Designing a nanobody against gluconokinase

The site considered here, on gluconokinase from Oceanospirillaceae, poses a problem of mixed chemistry. Its helices, strands and loops set charged and polar groups beside hydrophobic ones, and a binder that covers them must make up for the water it displaces. All structures and binding outcomes below are computational predictions, and none comes from an assay.

Target sequence: MNLVIMGVCGCGKSTVGERLATALNADFIEGDSFHPLENVQRMSAGTPLTDADRAPWLSRLAQELATANAAGRSKVLSCSALKRRYREQLAASGPVTFVYLQGTRDEIERRMALRQNHFMVASMVASQFEALEEPAPDEPCIRVSILQTVDQIVDQVLKALETT

Starting nanobody sequence: EVQLVESGGGLVQPGGSLRLSCAASGFTVRRSIMGWFRQAPGQEREFVAAINGYTGETDYSDSAEGRFTISRDNAKNTVYLQMNSLKPEDTGVYFCARIHLTFSGLYIDVWGQGTQVTVSS

Computed backbone of the complex, before any changes:
């Protein structure tokens, strides 16, 4: 069983993903760790990534999911996956369930303001909400509010997985 | 608790070498992108080097290329920066960081306290 924990920055993807991976005896993968490092230099210089820049990264993440499916193993992957075509690319290699950590822009901005992030914060949130294409009803997705605690979110997701 | 602790800074003559260390706790370097940044007096922090703990791939700023080497020891959960051929313009506080590449930009969720590097004659 493969899960992709999606949402904008600051919604708790890694925290929720790590907890779900533990509960499912699955490997957790931080999707951002698979970026080509040339993206680090470009982004630190203020250059945004294009869809073409993301394509190899998404393809590598899809391969990690496909490898787990073929081996009968489970993985939990954190990935913003903000656009439908990104989600389709991740799902192209086999069955994937998305977990959408849903929050308002105001709530995400409030959470990010409480953290000591000195490099780039406010513009990140705005641009991610501008890019966000929320999962449609026809997408295989468990939608949860970030207004709950991490424990409540994890319990809700685990219960939803039992009924499918 | 996630924490980064730098060490190894000091005073060195031009042309000299230093090796910086960054001990990580509360997370695994092997599953992270780690970086070194530096800040000269009166300036913003600037990128120096990054390493992908999972793949081992590295990248360097133009000023670091050829002189500095970032590495990691996954068994010690530690990142290193070997700095050779040091110049006065390398003077500053060096920070270790855990890097996230988000959809809309680079995000750093934890910094070390920094270690001072001074290159003077």

Residues are numbered sequentially along each chain, without an antibody numbering scheme. Each mutant is compared with the parent sequence, meaning the best design up to that point.

1. With I33W in CDR1 and S104L in CDR3, predicted affinity falls. In the parent, Ile33 rests against target Ser33 and Leu37, while Ser104 hydrogen-bonds to target Gln128 and the Met124 backbone. Tryptophan adds bulk and the leucine side chain cannot form those bonds, but the mutant cannot be placed reliably on the target, so the cause is uncertain.

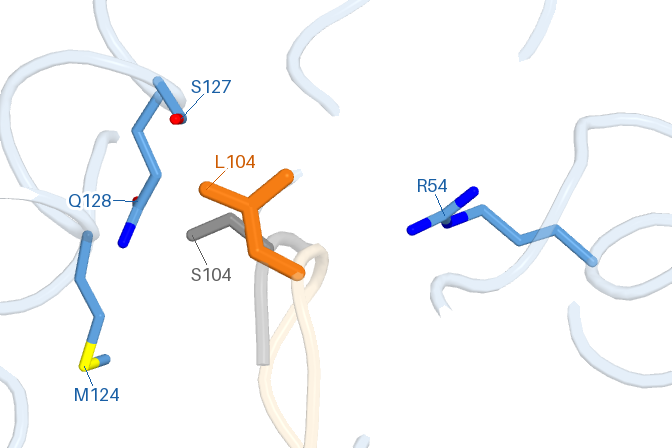
S104L beside target Met124, Ser127 and Gln128, with the old side chain gray, the new one orange and target residues blue. Throughout, dashed lines are the polar contacts of just the one model drawn; some don't hold up in repeat predictions, and the text doesn't count them.

2. The CDR2 substitution D59H raises predicted affinity. Asp59 touches only target Leu37, whereas His59 also reaches Glu38 and Gln41 on the same helix and hydrogen-bonds to Gln41. A largely neutral ring probably suits the neighborhood of a glutamate better than a second negative charge does. Binder Ala50 and Leu106 also gain contact with target Val40. His59 enters the parent sequence.

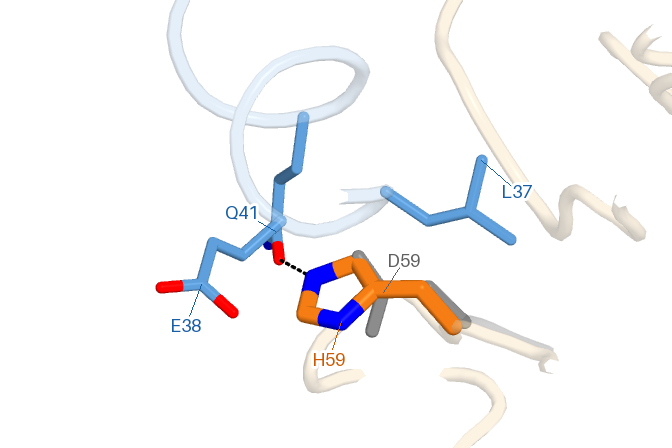
D59H with target Leu37, Glu38 and Gln41.

3. Combining L106V and D109S in CDR3 leaves predicted affinity about level. Leu106 spans target Val40, Met43, Ser44 and Phe119, of which the shorter valine retains only Met43. Asp109 merely grazes target Asn117, and serine makes no lasting contact. The lost packing does not explain the even result, and the parent stands.

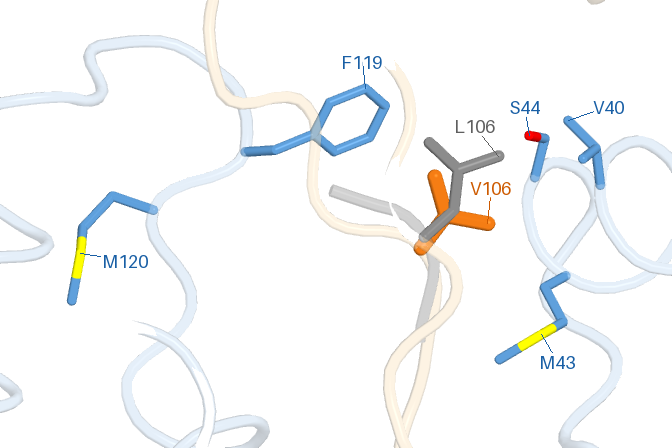
L106V with target Val40, Met43, Ser44 and Phe119.

4. The mutant carrying H59D and F103L is inferior by the score. Aspartate gives up the hydrogen bond to target Gln41 and the contact with Glu38. In CDR3, Leu103 still meets target Arg54 and Leu82 but lacks the phenyl ring's reach to Lys83, Tyr86, Gln128 and Ala131. Either loss could be responsible.

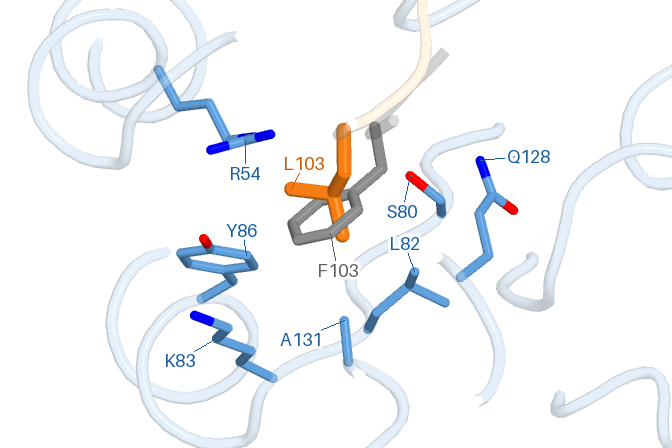
F103L with target Arg54, Leu82, Lys83, Tyr86, Gln128 and Ala131.

5. Y54W and E57K, both in CDR2, make essentially no difference to predicted affinity. Tyr54 lies against target Phe34, a contact that tryptophan does not maintain. Binder residue 57 only brushes target Leu37 with either charge, which suggests that charge matters little there. Neither substitution is kept.

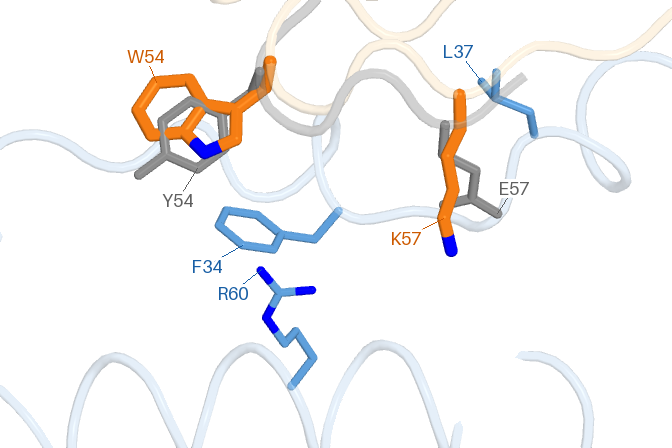
Y54W and E57K with target Phe34, Leu37 and Arg60.

6. Pairing H59D with I99A makes the nanobody less likely to bind, by the model. The substitutions remove the ring that bonds to target Gln41 and shorten a CDR3 side chain that covers target Val40. Both may loosen the hold on one helix, although no dependable structure of this mutant's complex is available to show it.

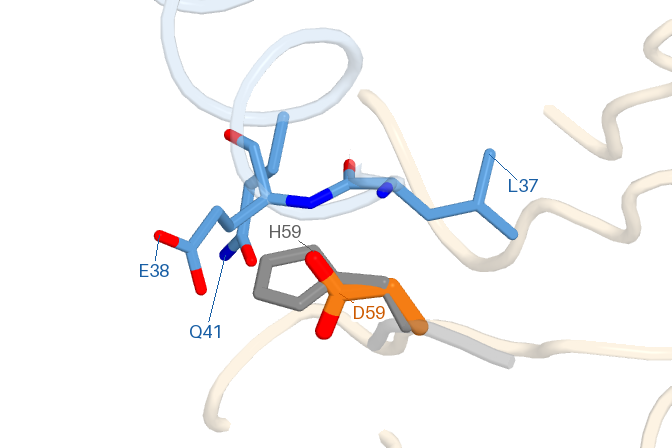
H59D with target Leu37, Glu38 and Gln41.

7. When CDR1 receives R31Y and S32Y, predicted affinity increases greatly. Tyr31 keeps the backbone hydrogen bond that arginine makes to target Ser33 and adds packing against Glu18 and Phe28. Ser32 hardly reaches the target, but Tyr32 lies across its Ser14, Glu18, Phe28 and Glu30 and hydrogen-bonds to Glu18. The rings plausibly help by burying surface while offering a hydroxyl to a carboxylate. Elsewhere, binder Thr28 and Arg45 gain hydrogen bonds to target Glu18 and His118, respectively, while binder Thr102 and Phe103 lose interactions with target Gln128. Both tyrosines are carried forward.

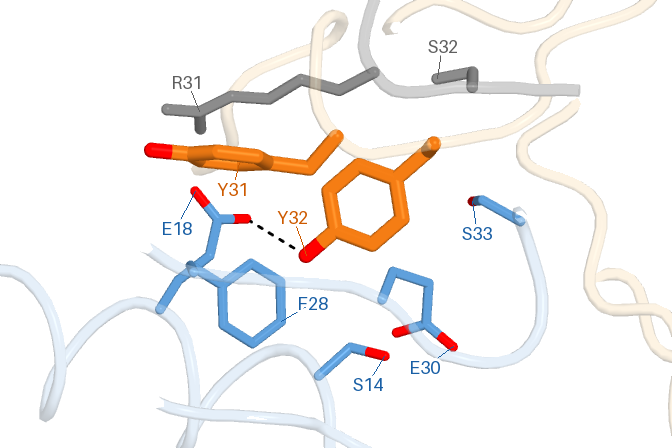
R31Y and S32Y with target Ser14, Glu18, Phe28, Glu30 and Ser33.

8. I33W on its own lowers predicted affinity. Isoleucine's packing against target Ser33 and Leu37 gives way to contact with Val40 and a hydrogen bond to the Asp32 backbone. Binder Tyr32, Phe37 and Phe47 lose their respective contacts with target Phe28, Phe119 and Val40, suggesting that the large indole disturbs the wider fit.

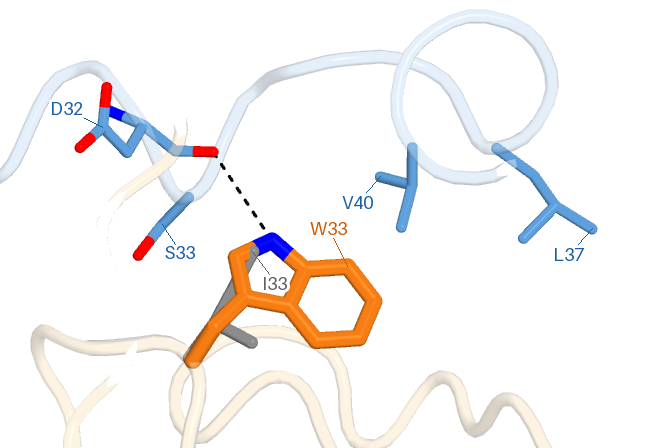
I33W with target Asp32, Ser33, Leu37 and Val40.

9. After I108T in CDR3, predicted affinity decreases. The backbone hydrogen bond to target Asn117 survives, but the smaller, more polar threonine no longer lies against Phe119. Binder framework residues Phe37 and Arg45 also lose interactions with this target loop. Position 108 appears to need a hydrophobic side chain to cover the aromatic ring.

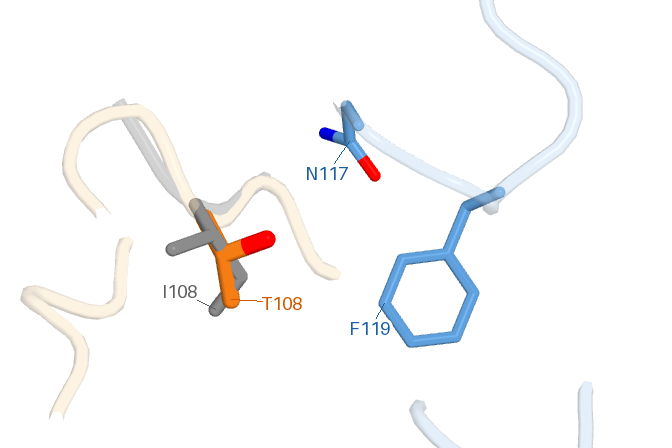
I108T with target Asn117 and Phe119.

10. Y32S with L106I is far inferior by the score. Serine loses the tyrosine's packing and its bond to target Glu18, and binder Thr28 and Tyr31 let go of that glutamate too. Ile106 keeps target Met43, Ser44 and Phe119, missing only Val40. Since valine is tolerated at 106 in mutant 3, Y32S is the likelier cause.

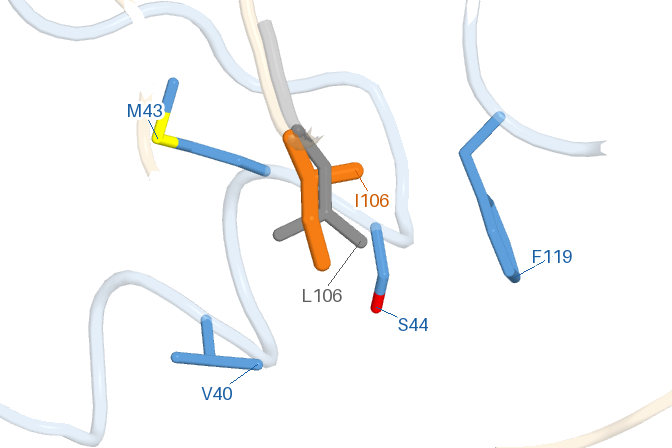
L106I with target Val40, Met43, Ser44 and Phe119.

11. With F27L and Y32F in CDR1, predicted affinity falls. Phe32 covers the same target residues as tyrosine but has no hydroxyl to bond with Glu18. Phe27 only skims that glutamate, and leucine has no stable contact. The missing hydrogen bond is a reasonable explanation, although F27L could also alter the loop's shape.

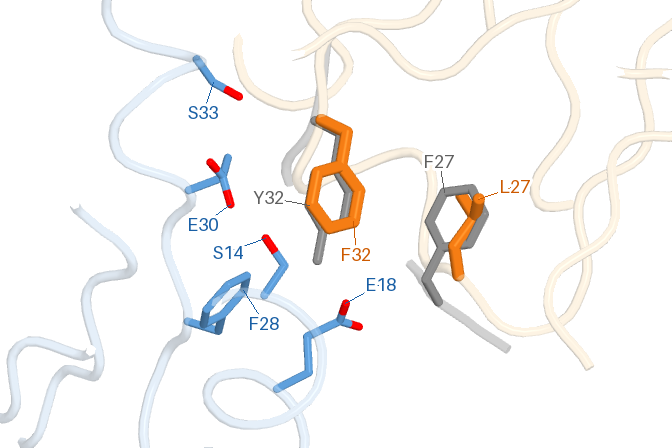
F27L and Y32F with target Ser14, Glu18, Phe28 and Glu30.

12. A mutant with Y32S and F103E is much less likely to bind, by the model. Ser32 holds none of the tyrosine's contacts. In the current parent, Phe103 sits among target His35, Leu49, Thr50, Asp53, Arg54 and Trp57, whereas glutamate meets only Arg54 and Leu82. A charge may be costly in this partly hydrophobic setting, but its effect cannot be separated from that of Y32S.

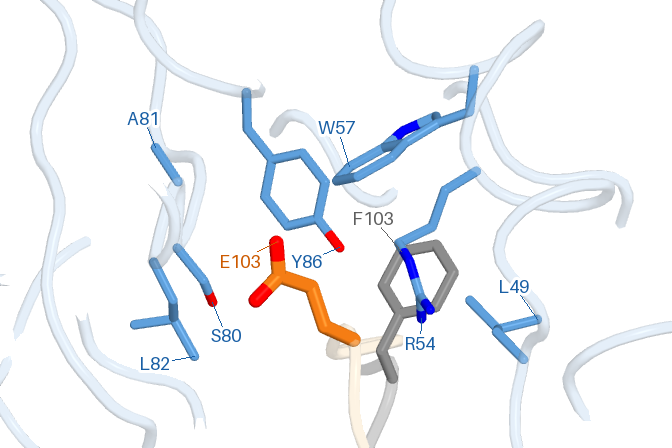
F103E with target Leu49, Arg54, Trp57 and Leu82.

13. T28N in CDR1 and L101N in CDR3 together decrease predicted affinity. Asn28 preserves threonine's hydrogen bonds to target Glu18. Asn101 keeps leucine's contacts with target His35 and Met43 but loses Asn39 and Val40. The cost more probably comes from position 101, where a polar amide replaces a hydrocarbon side chain.

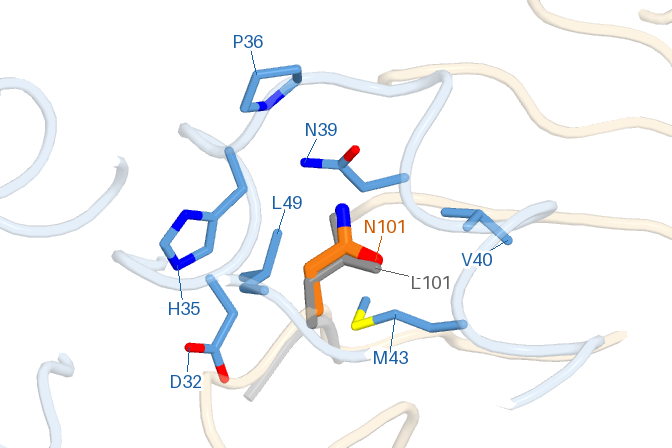
L101N with target His35, Asn39, Val40 and Met43.

14. The combination of L106W and I108S is inferior by the score. Despite its size, Trp106 retains only target Met43 and Phe119, giving up Val40 and Ser44. Ser108 loses contact with target Phe119, and its backbone hydrogen bond moves from Asn117 to Gln116. This resembles mutant 9, so the small polar residue at 108 may be enough to explain the result.

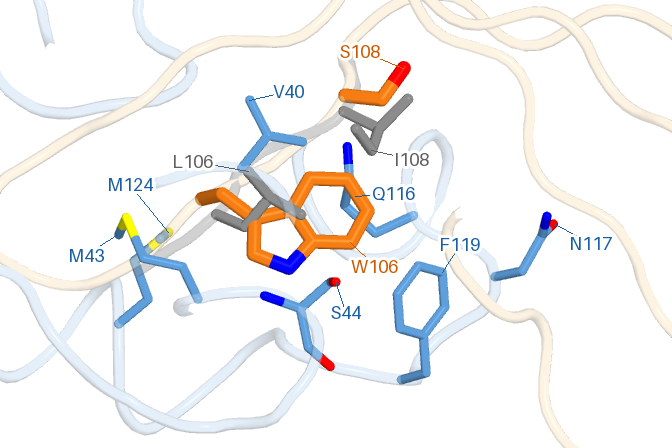
L106W and I108S with target Val40, Met43, Ser44, Gln116, Asn117 and Phe119.

15. With Y54A in CDR2 and Y107F in CDR3, predicted affinity rises. Neither tyrosine nor alanine at 54 has a persistent target contact in this background. Phe107 touches the same target residues as Tyr107: Cys9, Gly10, Met112, Asn117 and Met120. Binder Ile33 gains a backbone hydrogen bond to target Ser33, while binder Ser104 loses its bond to target Met124. These contacts do not clearly explain the gain. Both substitutions join the parent sequence.

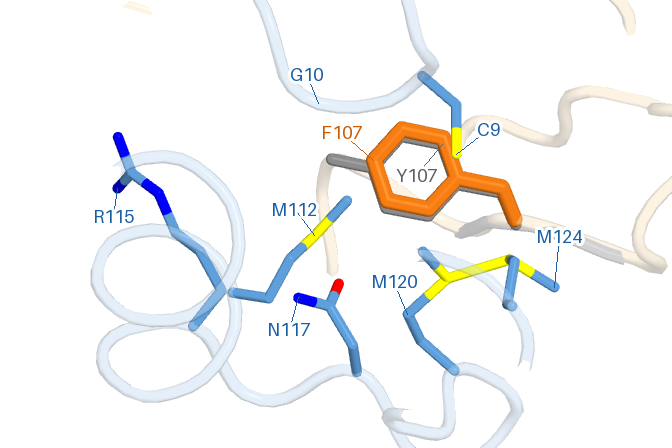
Y107F with target Cys9, Gly10, Met112, Asn117 and Met120.

16. The CDR3 substitution T102K leaves predicted affinity about the same. Thr102 makes only glancing contacts, while lysine forms a salt bridge with target Asp32 but also approaches the positive charge of target Lys13. That repulsion, along with contacts lost by binder Ser104 and Phe107, may cancel the attraction. Threonine stays.

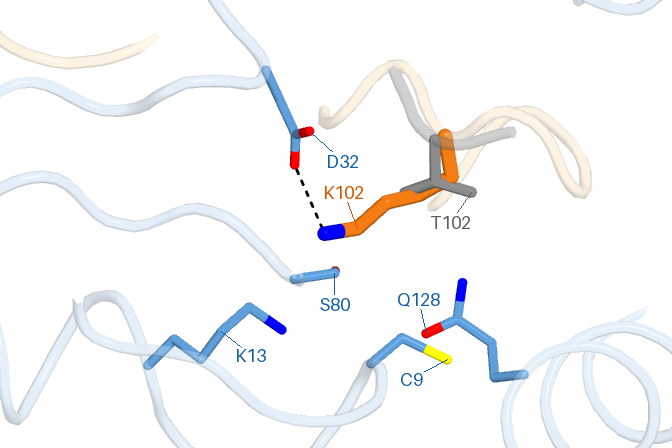
T102K with target Cys9, Lys13, Asp32 and Gln128.

17. On introducing Y31H and Y32N, predicted affinity falls steeply. His31 still touches target Phe28 but loses Glu18 and the backbone hydrogen bond to Ser33. Asn32 finds no steady partner, and binder Thr28 loses its bonds to target Glu18. These smaller polar side chains seem unable to replace the broad surface of the tyrosines.

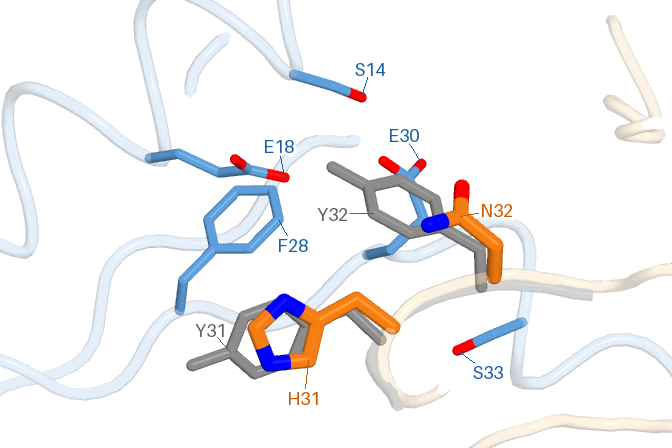
Y31H and Y32N with target Ser14, Glu18, Phe28, Glu30 and Ser33.

The best design overall is mutant 15, which carries R31Y, S32Y, Y54A, D59H and Y107F. Its predicted affinity is far above that of the starting nanobody, and its interface is modelled with confidence.

Final sequence: EVQLVESGGGLVQPGGSLRLSCAASGFTVRYYIMGWFRQAPGQEREFVAAINGATGETHYSDSAEGRFTISRDNAKNTVYLQMNSLKPEDTGVYFCARIHLTFSGLFIDVWGQGTQVTVSS

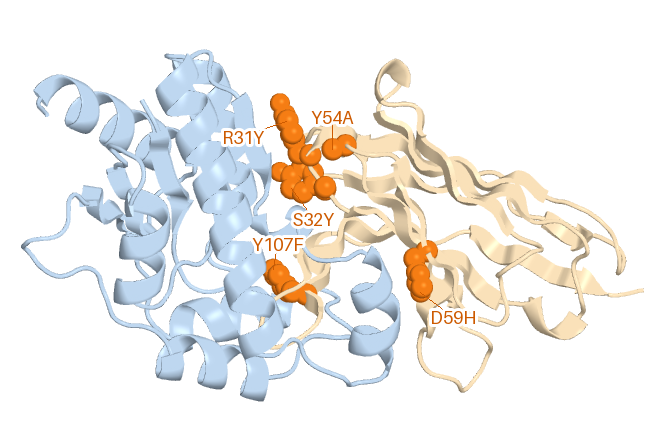
The whole final complex, with the target pale blue, the binder pale orange and the side chains that differ from the start as orange spheres.

Against this target, the predictions most strongly favor tyrosines at binder positions 31 and 32, covering target Glu18 and Phe28, with Tyr32 donating a hydrogen bond to the glutamate. Along the target helix bearing Leu37 to Gln41, they prefer histidine over aspartate at binder position 59 and isoleucine over tryptophan at 33. In CDR3 they favor hydrophobic Ile108 against target Phe119. Support for keeping binder Ile99, Leu101 and Phe103 large and nonpolar, and for Ala54 with Phe107, is less direct because it comes from paired substitutions.

The changes to avoid, by the model, are small polar residues in place of the CDR1 tyrosines, excess bulk at 33, a return to aspartate at 59, and polar side chains at 108 and probably at 101 and 103. A new salt bridge close to a like charge, as with lysine at 102, need not bring any predicted gain.